# Editing an antibody Fv against molybdopterin-guanine dinucleotide biosynthesis protein B

Target, from Oceanobacillus: MQIIQIVGYKNSGKTTLATKVIETLSKQGKNVASLKHHGHGGVPTGLENTDSMKHKQSGAVVAGVEGDGVLQLVKQTWTIKEMIACYKWMNIETIVMEGFKNEPFPKVVLINRKEELNLLKEVENIQAVILPFEWRDLHLPYPTFCHSEYNVFCAWLMDHLELGFHI

Starting Fv, numbered sequentially along each chain: VH: QVQLVQSGAEVRKPGASVKVSCKASGDTSSGASISWVRQAPGQGLEWMGSITPLFDLTAYAQKFQGRVTITADESTSTAYMELSSLRSEDTAIYYCARATRRVNGLDSWGKGTLVTVSS VL: DIQMTQSPSTLSASIGDRVTITCRASEGIYNYLAWYQQKPGKAPKLLIYKASNLQSGAPSRFSGSGSGTDFTLTISSLQPDDFATYYCQQLYRAPYTFGGGTKLEIK

The predicted pose of the binder on its target:
């Protein structure tokens, strides 16, 4: 299984890149999943006042709702290990993980502004960095791409998926 | 054109530390990295680590992790490499060399600093 | 870490010969490979960067080719000044490892 973490500050283009990576993997026939960290704290939106949430509040360890083959599950206190195990059970080949910057998985780091460069010192397992064009001459110890080079980056990613992003 | 001027030869005993300097002059560009490369007598080139001074960003070869410290002073355009817990096998010529992303090769080299470790 | 395997370790050749030196990476490094020449008692000198670009001031008889994992340095017609040791280096990602070197000797 491969995990690709996409990390950066708010409005750094994480979701745009994650979407492009998912499309590329899907076009290659990969079983791809996504996982996003909700960075504002609290539960993700859209779960309030559901019948399954009432079951959970009444003591259900897991609450689920199914409609037309679509399943939603709510479990309190998921660990990252449990989430990965769940995806493995679903035969997922690659997880595109948006955020979770403190996790040790292979990362692509997006940088838009000078103050954001501190991320390169804060996170581990950096596989590539995406920079603004104005810093195209900056020599970093990682493979480096400009924001305008998404097609080049995705080609690079497909070539390195097995070696650089396997967990 | 960039010139890299290194500090002079050093003699040390085992267990000591050594600090070699590398001053850049001439047409220095922002964003370049400085690498440290050593060569033991009769041996090949061995990359030790690098710094990108603009952001104080370092990388080290695993072999030297914990013994080597690379720093830079942008006000003097000088990079430093300090190697601690010296052993006789650390006897080598230590080069500094410069890279930019556009060239992506070590296009300027210092003349080397001989470090001799003997008891 | 990316291992760089350079061959041959020693090569004997005559003036005028076409000489080929090879370098193999343990994983794909695209074109982020450099070639250096080193003469005894001197610092290395960049000859080729990004696999195939001749460095300013390097003689035109030197050329580089390859991408991915397999790279070649070629000297089209060997000259007396070319007897030296040659190194490849990957600069794709740190640690920026060197090949073991090729000593080119007069036959």
């Amino acid at each position: 299984m491969q995990i690709i973490q996409i990390v950066g500050y708010k409005n750094s283009g994480k979701t745009t890149l994650a979407t492009k990576v998912i499309e590329t993997l899907s076009k290659q026939g990969k079983n791809v999943a996504s996982l996003k960290h909700h960075g504002h704290g609290g539960v993700p939106t859209g779960l309030e006042n559901t019948d399954s949430m009432k079951h959970k509040q009444s003591g259900a360890v897991v609450a689920g709702v199914e409609g037309d083959g679509v399943l939603q599950l709510v479990k309190q206190t998921w660990t990252i290990k449990e989430m990965i195990a769940c995806y493995k059970w679903m035969n997922i080949e690659t997880i595109v993980m948006e955020g979770f910057k403190n996790e040790p998985f292979p990362k692509v780091v997006l940088i838009n502004r000078k103050e954001e460069l501190n991320l390169l010192k804060e996170v581990e397992n950096i596989q590539a960095v995406i920079l603004p064009f104005e810093w195209r001459d900056l020599h970093l110890p990682y493979p480096t791409f400009c924001h305008s080079e998404y097609n080049v980056f995705c080609a690079w990613l497909m070539d390195h998926l097995e070696l650089g992003f396997h967990i | 054109q960039v010139q890299l001027v290194q500090s002079g030869a050093e003699v040390r005993k085992p267990g000591a530390s050594v600090k070699v300097s590398c001053k850049a002059s001439g047409d220095t560009s922002s964003g370049a990295s400085i690498s440290w490369v050593r060569q033991a007598p009769g041996q090949g080139l061995e990359w030790m680590g690098s710094i990108t001074p603009l952001f104080d960003l370092t990388a080290y070869a695993q072999k030297f992790q914990g013994r080597v410290t690379i720093t830079a002073d942008e006000s003097t355009s000088t990079a430093y490499m300090e190697l601690s817990s010296l052993r006789s096998e650390d006897t080598a010529i230590y080069y500094c060399a410069r890279a930019t992303r556009r060239v992506n090769g070590l296009d300027s080299w210092g003349k080397g600093t001989l470090v001799t470790v003997s008891s | 870490d990316i291992q760089m395997t350079q061959s041959p370790s020693t090569l004997s050749a005559s003036i005028g010969d076409r000489v080929t030196i090879t370098c193999r990476a343990s994983e794909g490094i695209y074109n982020y490979l450099a070639w250096y020449q080193q003469k005894p008692g001197k610092a290395p000198k960049l000859l080729i960067y990004k696999a195939s670009n001749l460095q300013s001031g390097a003689p035109s008889r030197f050329s580089g080719s390859g991408s991915g994992t397999d790279f070649t340095l070629t000297i089209s017609s060997l000259q007396p000044d070319d007897f030296a040791t040659y190194y490849c280096q990957q600069l794709y990602r740190a640690p920026y490892t060197f090949g073991g070197g090729t000593k080119l000797e007069i036959k």

All structures and binding outcomes here were computed, not measured.

## Heavy D56S and light Y96F

Heavy D56 (CDR-H2) grazed target K121. Light Y96 (CDR-L3) lay against target H139 and hydrogen-bonded to the L140 backbone. Scoring placed the pair above the starting design in predicted binding, and it became the working design.

Heavy S56 remained peripheral, while light F96 lost the hydrogen bond but packed on both target H139 and P141. A nonpolar ring may suit this spot, although neither edit was tested alone.

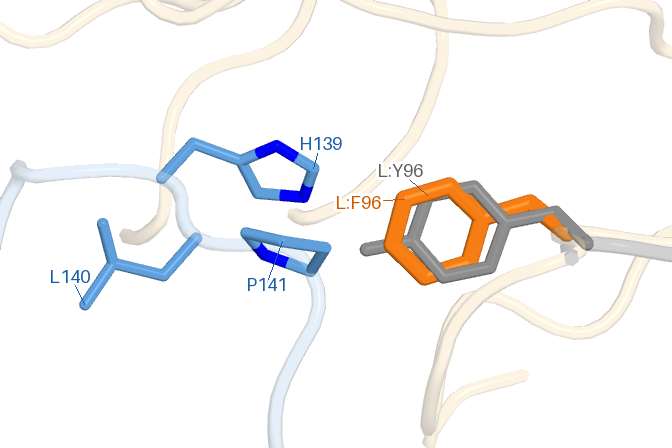
Light Y96F near target H139, L140 and P141, with the old side chain gray, the new one orange and the target blue. Only one of the repeated predictions is pictured each time, with dashes for its possible hydrogen bonds; the text goes by what most predictions agree on, which may be fewer bonds.

## Heavy R102N

Heavy R102 (CDR-H3) only brushed target R136 and D137. In silico, the edit left affinity about unchanged, and it was not kept. Asparagine still grazed target D137, suggesting that little depended on this side chain.

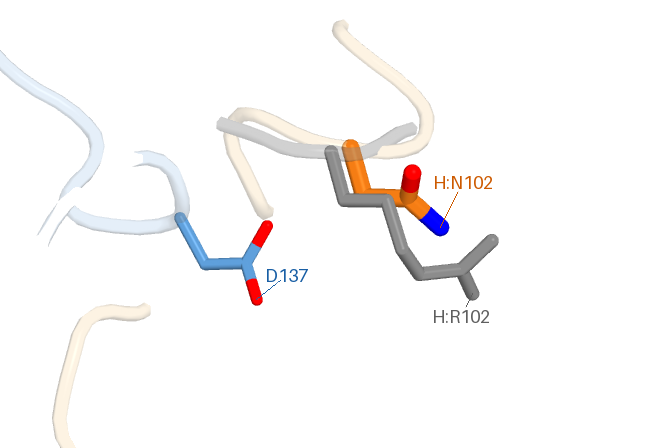
Heavy R102N near target D137.

## Heavy S33N and light R93G

Heavy S33 (CDR-H1) packed against and hydrogen-bonded to target H139, while light R93 (CDR-L3) rested on target P143. When these edits were modeled, the complex was greatly destabilized, and both were dropped. No reliable pose emerged to explain why.

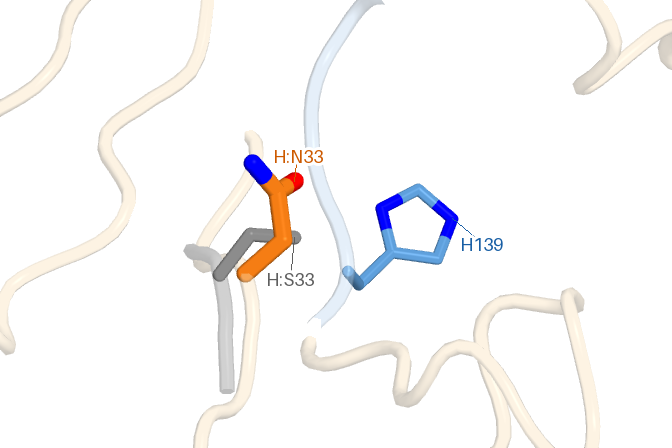
Heavy S33N near target H139.

## Heavy S33N

This step replaced only heavy S33, the hydrogen-bond partner of target H139. Once the edit was made, the predicted interaction was severely undermined, and serine stayed.

Asparagine touched the histidine without bonding to it, and heavy A99 lost its packing there. The site probably needs a compact hydroxyl side chain. This edit alone could account for the previous result.

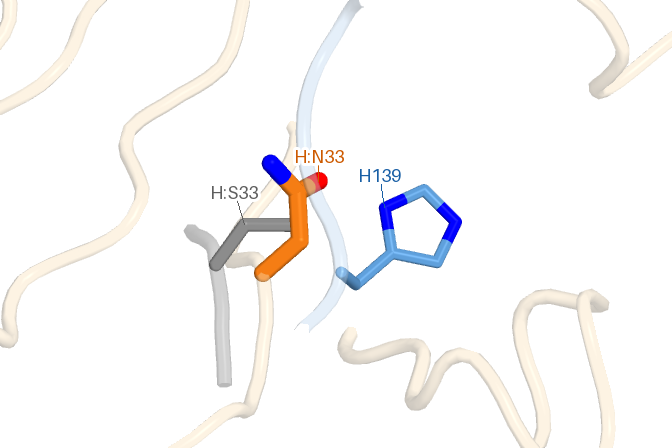
Heavy S33N alone, beside target H139.

## Light Y30F and L91G

Light Y30 (CDR-L1) packed on target W156 and H160 and hydrogen-bonded to D159. Light L91 (CDR-L3) skimmed target H139. In this variant, predicted binding was about as strong as in the working design, and neither edit was kept.

Light F30 retained only target W156, light G91 made no lasting contact, and heavy N104 lost its bond to target H139. The tyrosine's bond to D159 was apparently dispensable.

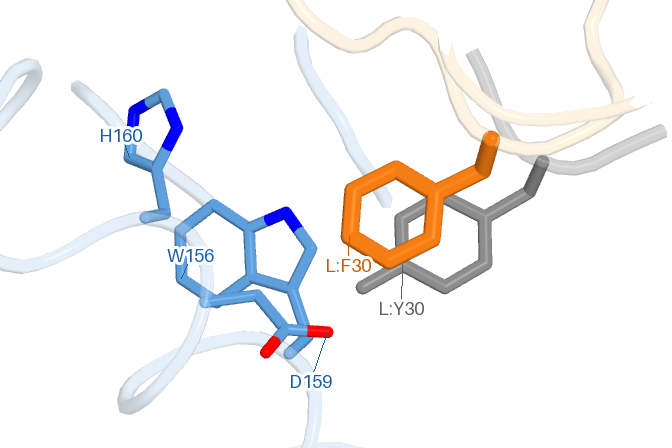
Light Y30F near target W156, D159 and H160.

## Heavy F55A and light F96L

Heavy F55 (CDR-H2) lay among target L117, L120, L138 and L140, with a backbone hydrogen bond to K121. Light F96 covered target H139 and P141. The computed call was no real difference, and both rings stayed.

Alanine reached only target L117, and leucine just grazed H139. Heavy L54 and L57 gained packing on target L138 and Y142 respectively, which may have offset the losses.

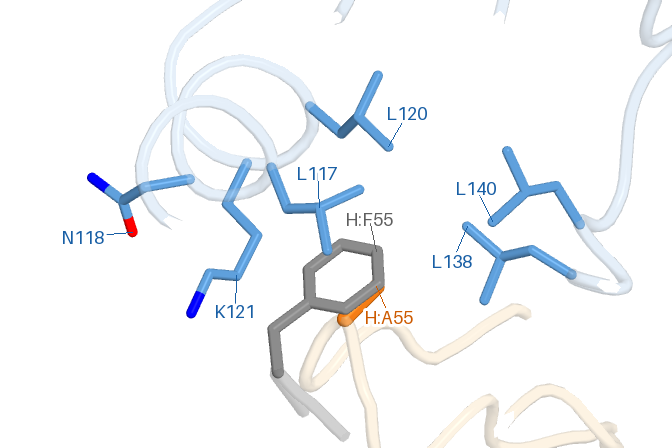
Heavy F55A near target L117, L120, K121, L138 and L140.

## Heavy R101Q and light G28N

Heavy R101 (CDR-H3) stretched along target R136, D137, L138 and T144, hydrogen-bonding to the backbone there. Light G28 (CDR-L1) had no stable contact. Scoring ranked the pair above the working design in predicted binding, and both edits were carried forward.

Glutamine packed on target R136 and D137 and hydrogen-bonded to T144, while light N28 stayed clear of the target. Removing a positive charge beside target R136 may have helped, but the edits were not separated.

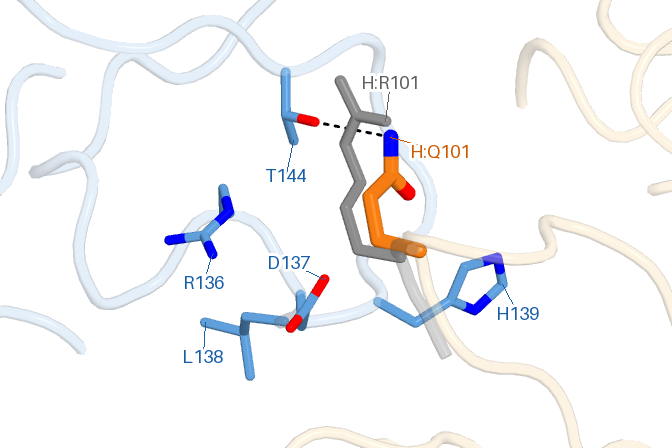
Heavy R101Q near target R136, D137, L138 and T144.

## Light Y30D

Light Y30 still met target W156, D159 and H160. In silico, the edit raised affinity, and it joined the working design.

Aspartate packed against and hydrogen-bonded to target H160. Light N28 now reached H160 too, light R93 bonded to the target I126 backbone, and heavy L54 met target L138. A short acceptor for the histidine, together with these shifts, plausibly outweighed the like charge of nearby target D159.

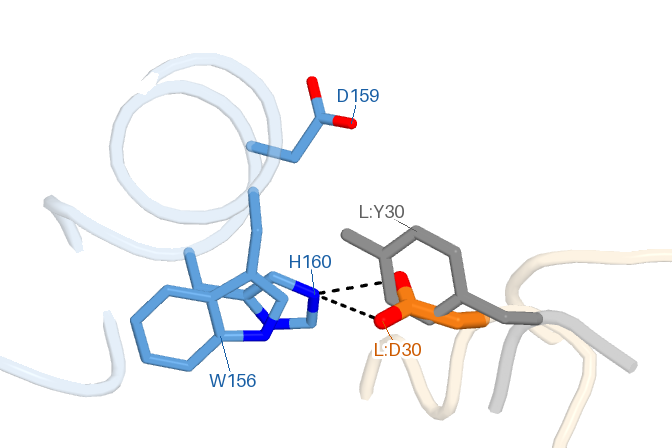
Light Y30D near target W156, D159 and H160.

## Heavy S56W and light Y92L

Heavy S56 lightly touched target K121. Light Y92 (CDR-L3) packed on target P143, W156 and H160 and hydrogen-bonded to the latter two. Modeling these edits sharply destabilized the complex, and they were discarded.

Leucine held only target P143. Tryptophan still just grazed target K121, but neighboring heavy F55 lost target L120 and L140. Losing the tyrosine's ring and hydroxyl was a likely cause, though the bulkier tryptophan may have contributed.

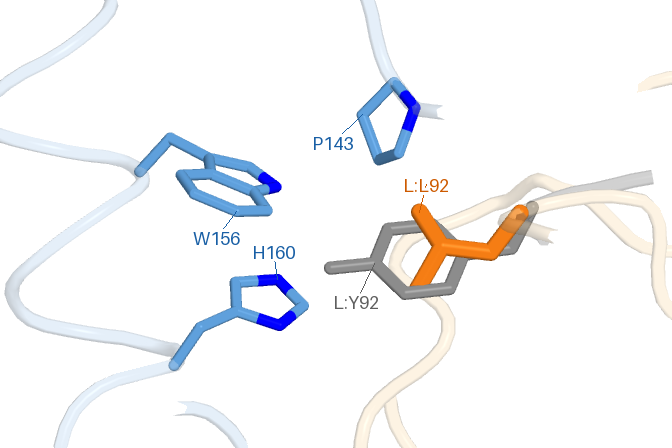
Light Y92L near target P143, W156 and H160.

## Light N28D and R93P

Light N28 rested on target H160. Light R93 hydrogen-bonded to target I126 and Q127 and packed on Q127 and P143. With both edits made, the predicted interaction was badly weakened, and neither was kept.

Aspartate only brushed target H160, which also lost its packing with light D30, and proline merely grazed target P141. Proline may have strained CDR-L3, or another acid near target D159 may have been repelled.

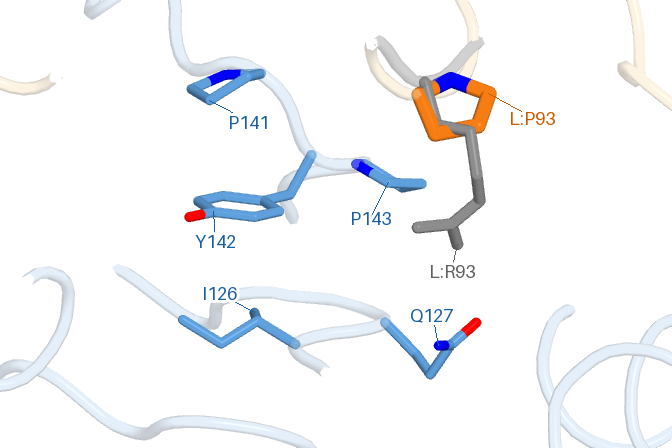
Light R93P near target I126, Q127, P141 and P143.

## Heavy N104Y and light A94D

Heavy N104 (CDR-H3) hydrogen-bonded to target H139. Light A94 (CDR-L3) packed on target P141, with a hydrogen bond between their backbones. In this variant, predicted binding was far weaker than in the working design, so the edits were dropped.

The model gave no trustworthy pose. Crowding at target H139 and burial of a charge against P141 were both possible explanations.

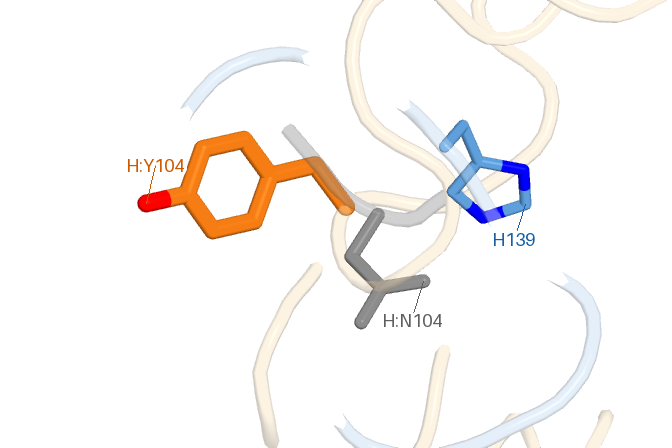
Heavy N104Y near target H139, with the variant laid onto the earlier design's pose.

## Heavy A99N and light F96E

Heavy A99 (CDR-H3) packed on target H139, and light F96 on both H139 and P141. The computed call was much worse, and the working design stood.

Asparagine gained a hydrogen bond to target H139, but glutamate hardly reached either of the ring's partners, and heavy F55 slipped off target L120 and L140. A carboxylate probably suited this ring-lined site poorly, although asparagine could also have crowded it.

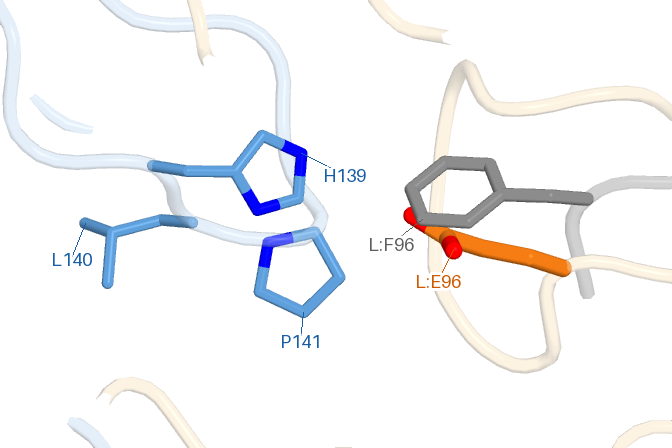
Light F96E near target H139, L140 and P141.

## Heavy S33T and L57Y

Heavy S33 hydrogen-bonded to target H139, and heavy L57 (CDR-H2) sat on target P141. Scoring put the pair roughly level with the working design in predicted binding, and it was not adopted.

Threonine preserved the bond, consistent with a need for a small hydroxyl side chain. Tyrosine spread over target L120, K121, P141 and Y142 and added hydrogen bonds, but heavy L54 and A99 lost packing, perhaps canceling any gain.

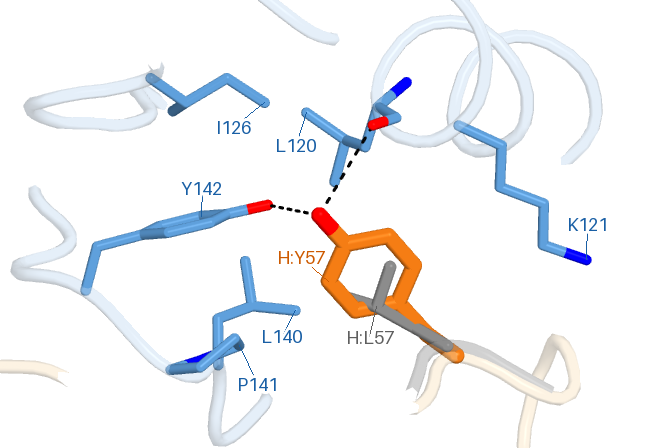
Heavy L57Y near target L120, K121, P141 and Y142.

## Heavy G31L and T100V

Heavy G31 (CDR-H1) formed a backbone-to-backbone hydrogen bond with target H139, which heavy T100 (CDR-H3) only skimmed. In silico, the edits made little difference to affinity and were set aside.

Leucine kept the backbone bond and added packing on target D137 and L138, while valine remained marginal. The backbone probably mattered more than the side chain at heavy position 31.

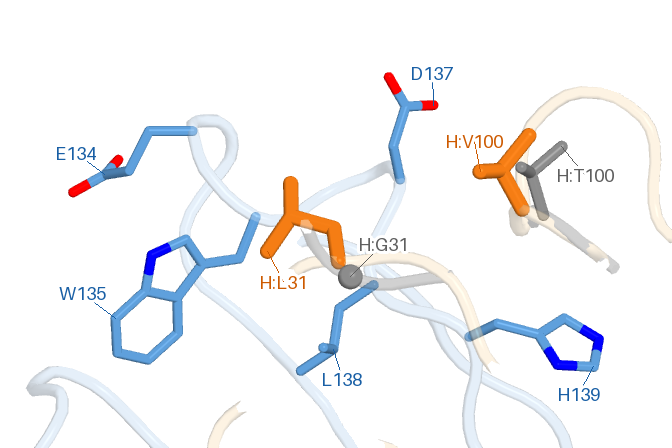
Heavy G31L and T100V near target D137, L138 and H139.

## Light N28H and A94M

Light N28 lay against target H160, and light A94 held target P141 through packing and a backbone bond. When the pair was modeled, the complex was strongly destabilized, so both edits were dropped.

Histidine gained a hydrogen bond to target H160. Methionine still touched target P141 but lost the backbone bond, and neighboring light Y92 and R93 also lost hydrogen bonds. The longer side chain may have displaced CDR-L3, though it was not tested alone.

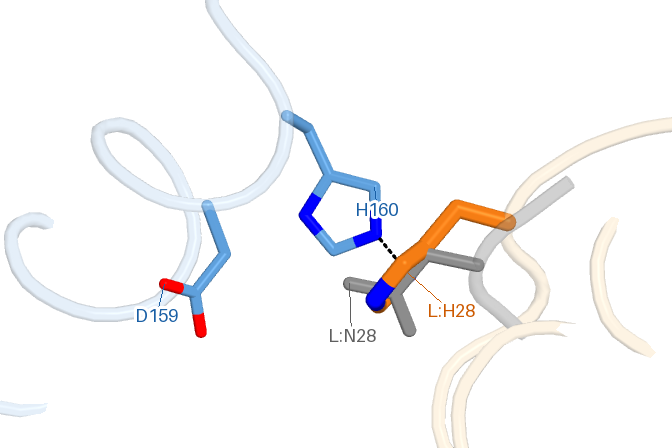
Light N28H near target D159 and H160.

## Light A94Y and F96L

Both light A94 and F96 packed on target P141, with alanine adding its backbone bond and phenylalanine covering target H139. Once these edits were made, the predicted interaction was heavily undermined, and neither was retained.

Tyrosine touched target P141 without the backbone bond, leucine only grazed H139, and heavy L57 and A59 lost P141. Since light F96L had been tolerated in an earlier pairing, bulk at light position 94 was the likelier cause.

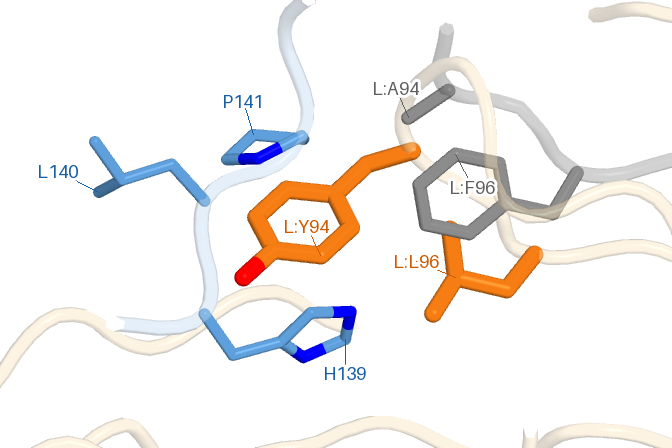
Light A94Y and F96L near target H139, L140 and P141.

## Light R93K

Light R93 hydrogen-bonded to target I126 and Q127 and packed on Q127 and P143. In this variant, predicted binding was about as strong as in the working design, and arginine stayed.

Lysine lost those bonds and only brushed target P141, Y142 and P143. The arginine's contacts therefore seemed dispensable, and their loss alone was unlikely to explain the earlier result with proline.

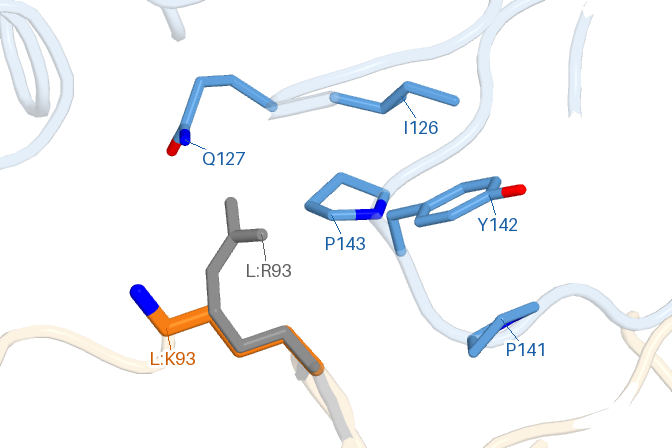
Light R93K near target I126, Q127, P141, Y142 and P143.

## The final design and what the target favored

The best design came from the light Y30D step and also carried heavy D56S, heavy R101Q, light G28N and light Y96F. It was predicted to bind far better than the start, with a confidently modeled interface.

Final sequence: VH: QVQLVQSGAEVRKPGASVKVSCKASGDTSSGASISWVRQAPGQGLEWMGSITPLFSLTAYAQKFQGRVTITADESTSTAYMELSSLRSEDTAIYYCARATQRVNGLDSWGKGTLVTVSS VL: DIQMTQSPSTLSASIGDRVTITCRASENIDNYLAWYQQKPGKAPKLLIYKASNLQSGAPSRFSGSGSGTDFTLTISSLQPDDFATYYCQQLYRAPFTFGGGTKLEIK

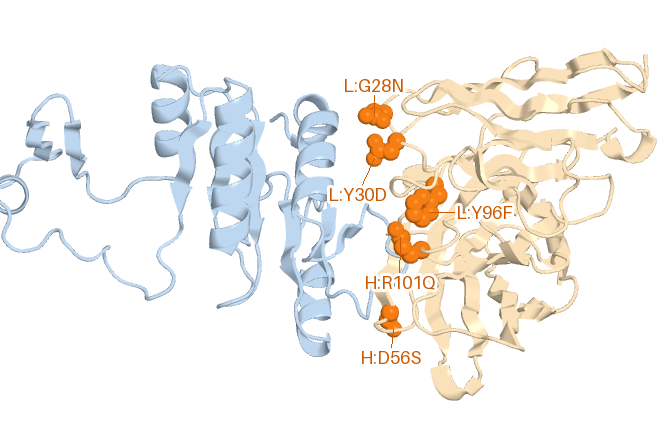
The final complex, with the target pale blue, the binder pale orange and side chains that differ from the start as orange spheres.

The predictions favored a close fit around the target loop from H139 to P143. Target H139 was best served by a small hydroxyl side chain at heavy 33, backbone bonding from heavy 31, and compact neighbors at heavy A99 and N104. Target P141 favored alanine at light 94, preserving the backbone bond, and a nonpolar residue such as phenylalanine at light 96.

At the helix bearing target W156 and H160, the models favored tyrosine at light 92 and aspartate at light 30. Neutral glutamine at heavy 101 appeared to suit the area around target R136 and T144. Heavy 55, 57 and 102 tolerated change, and extra contacts alone did not ensure a predicted gain.

The clearest thing to avoid was asparagine at heavy 33. On the weaker evidence of paired edits, the predictions also disfavored bulk or charge at light 94, glutamate at light 96, proline at light 93 and loss of the tyrosine at light 92.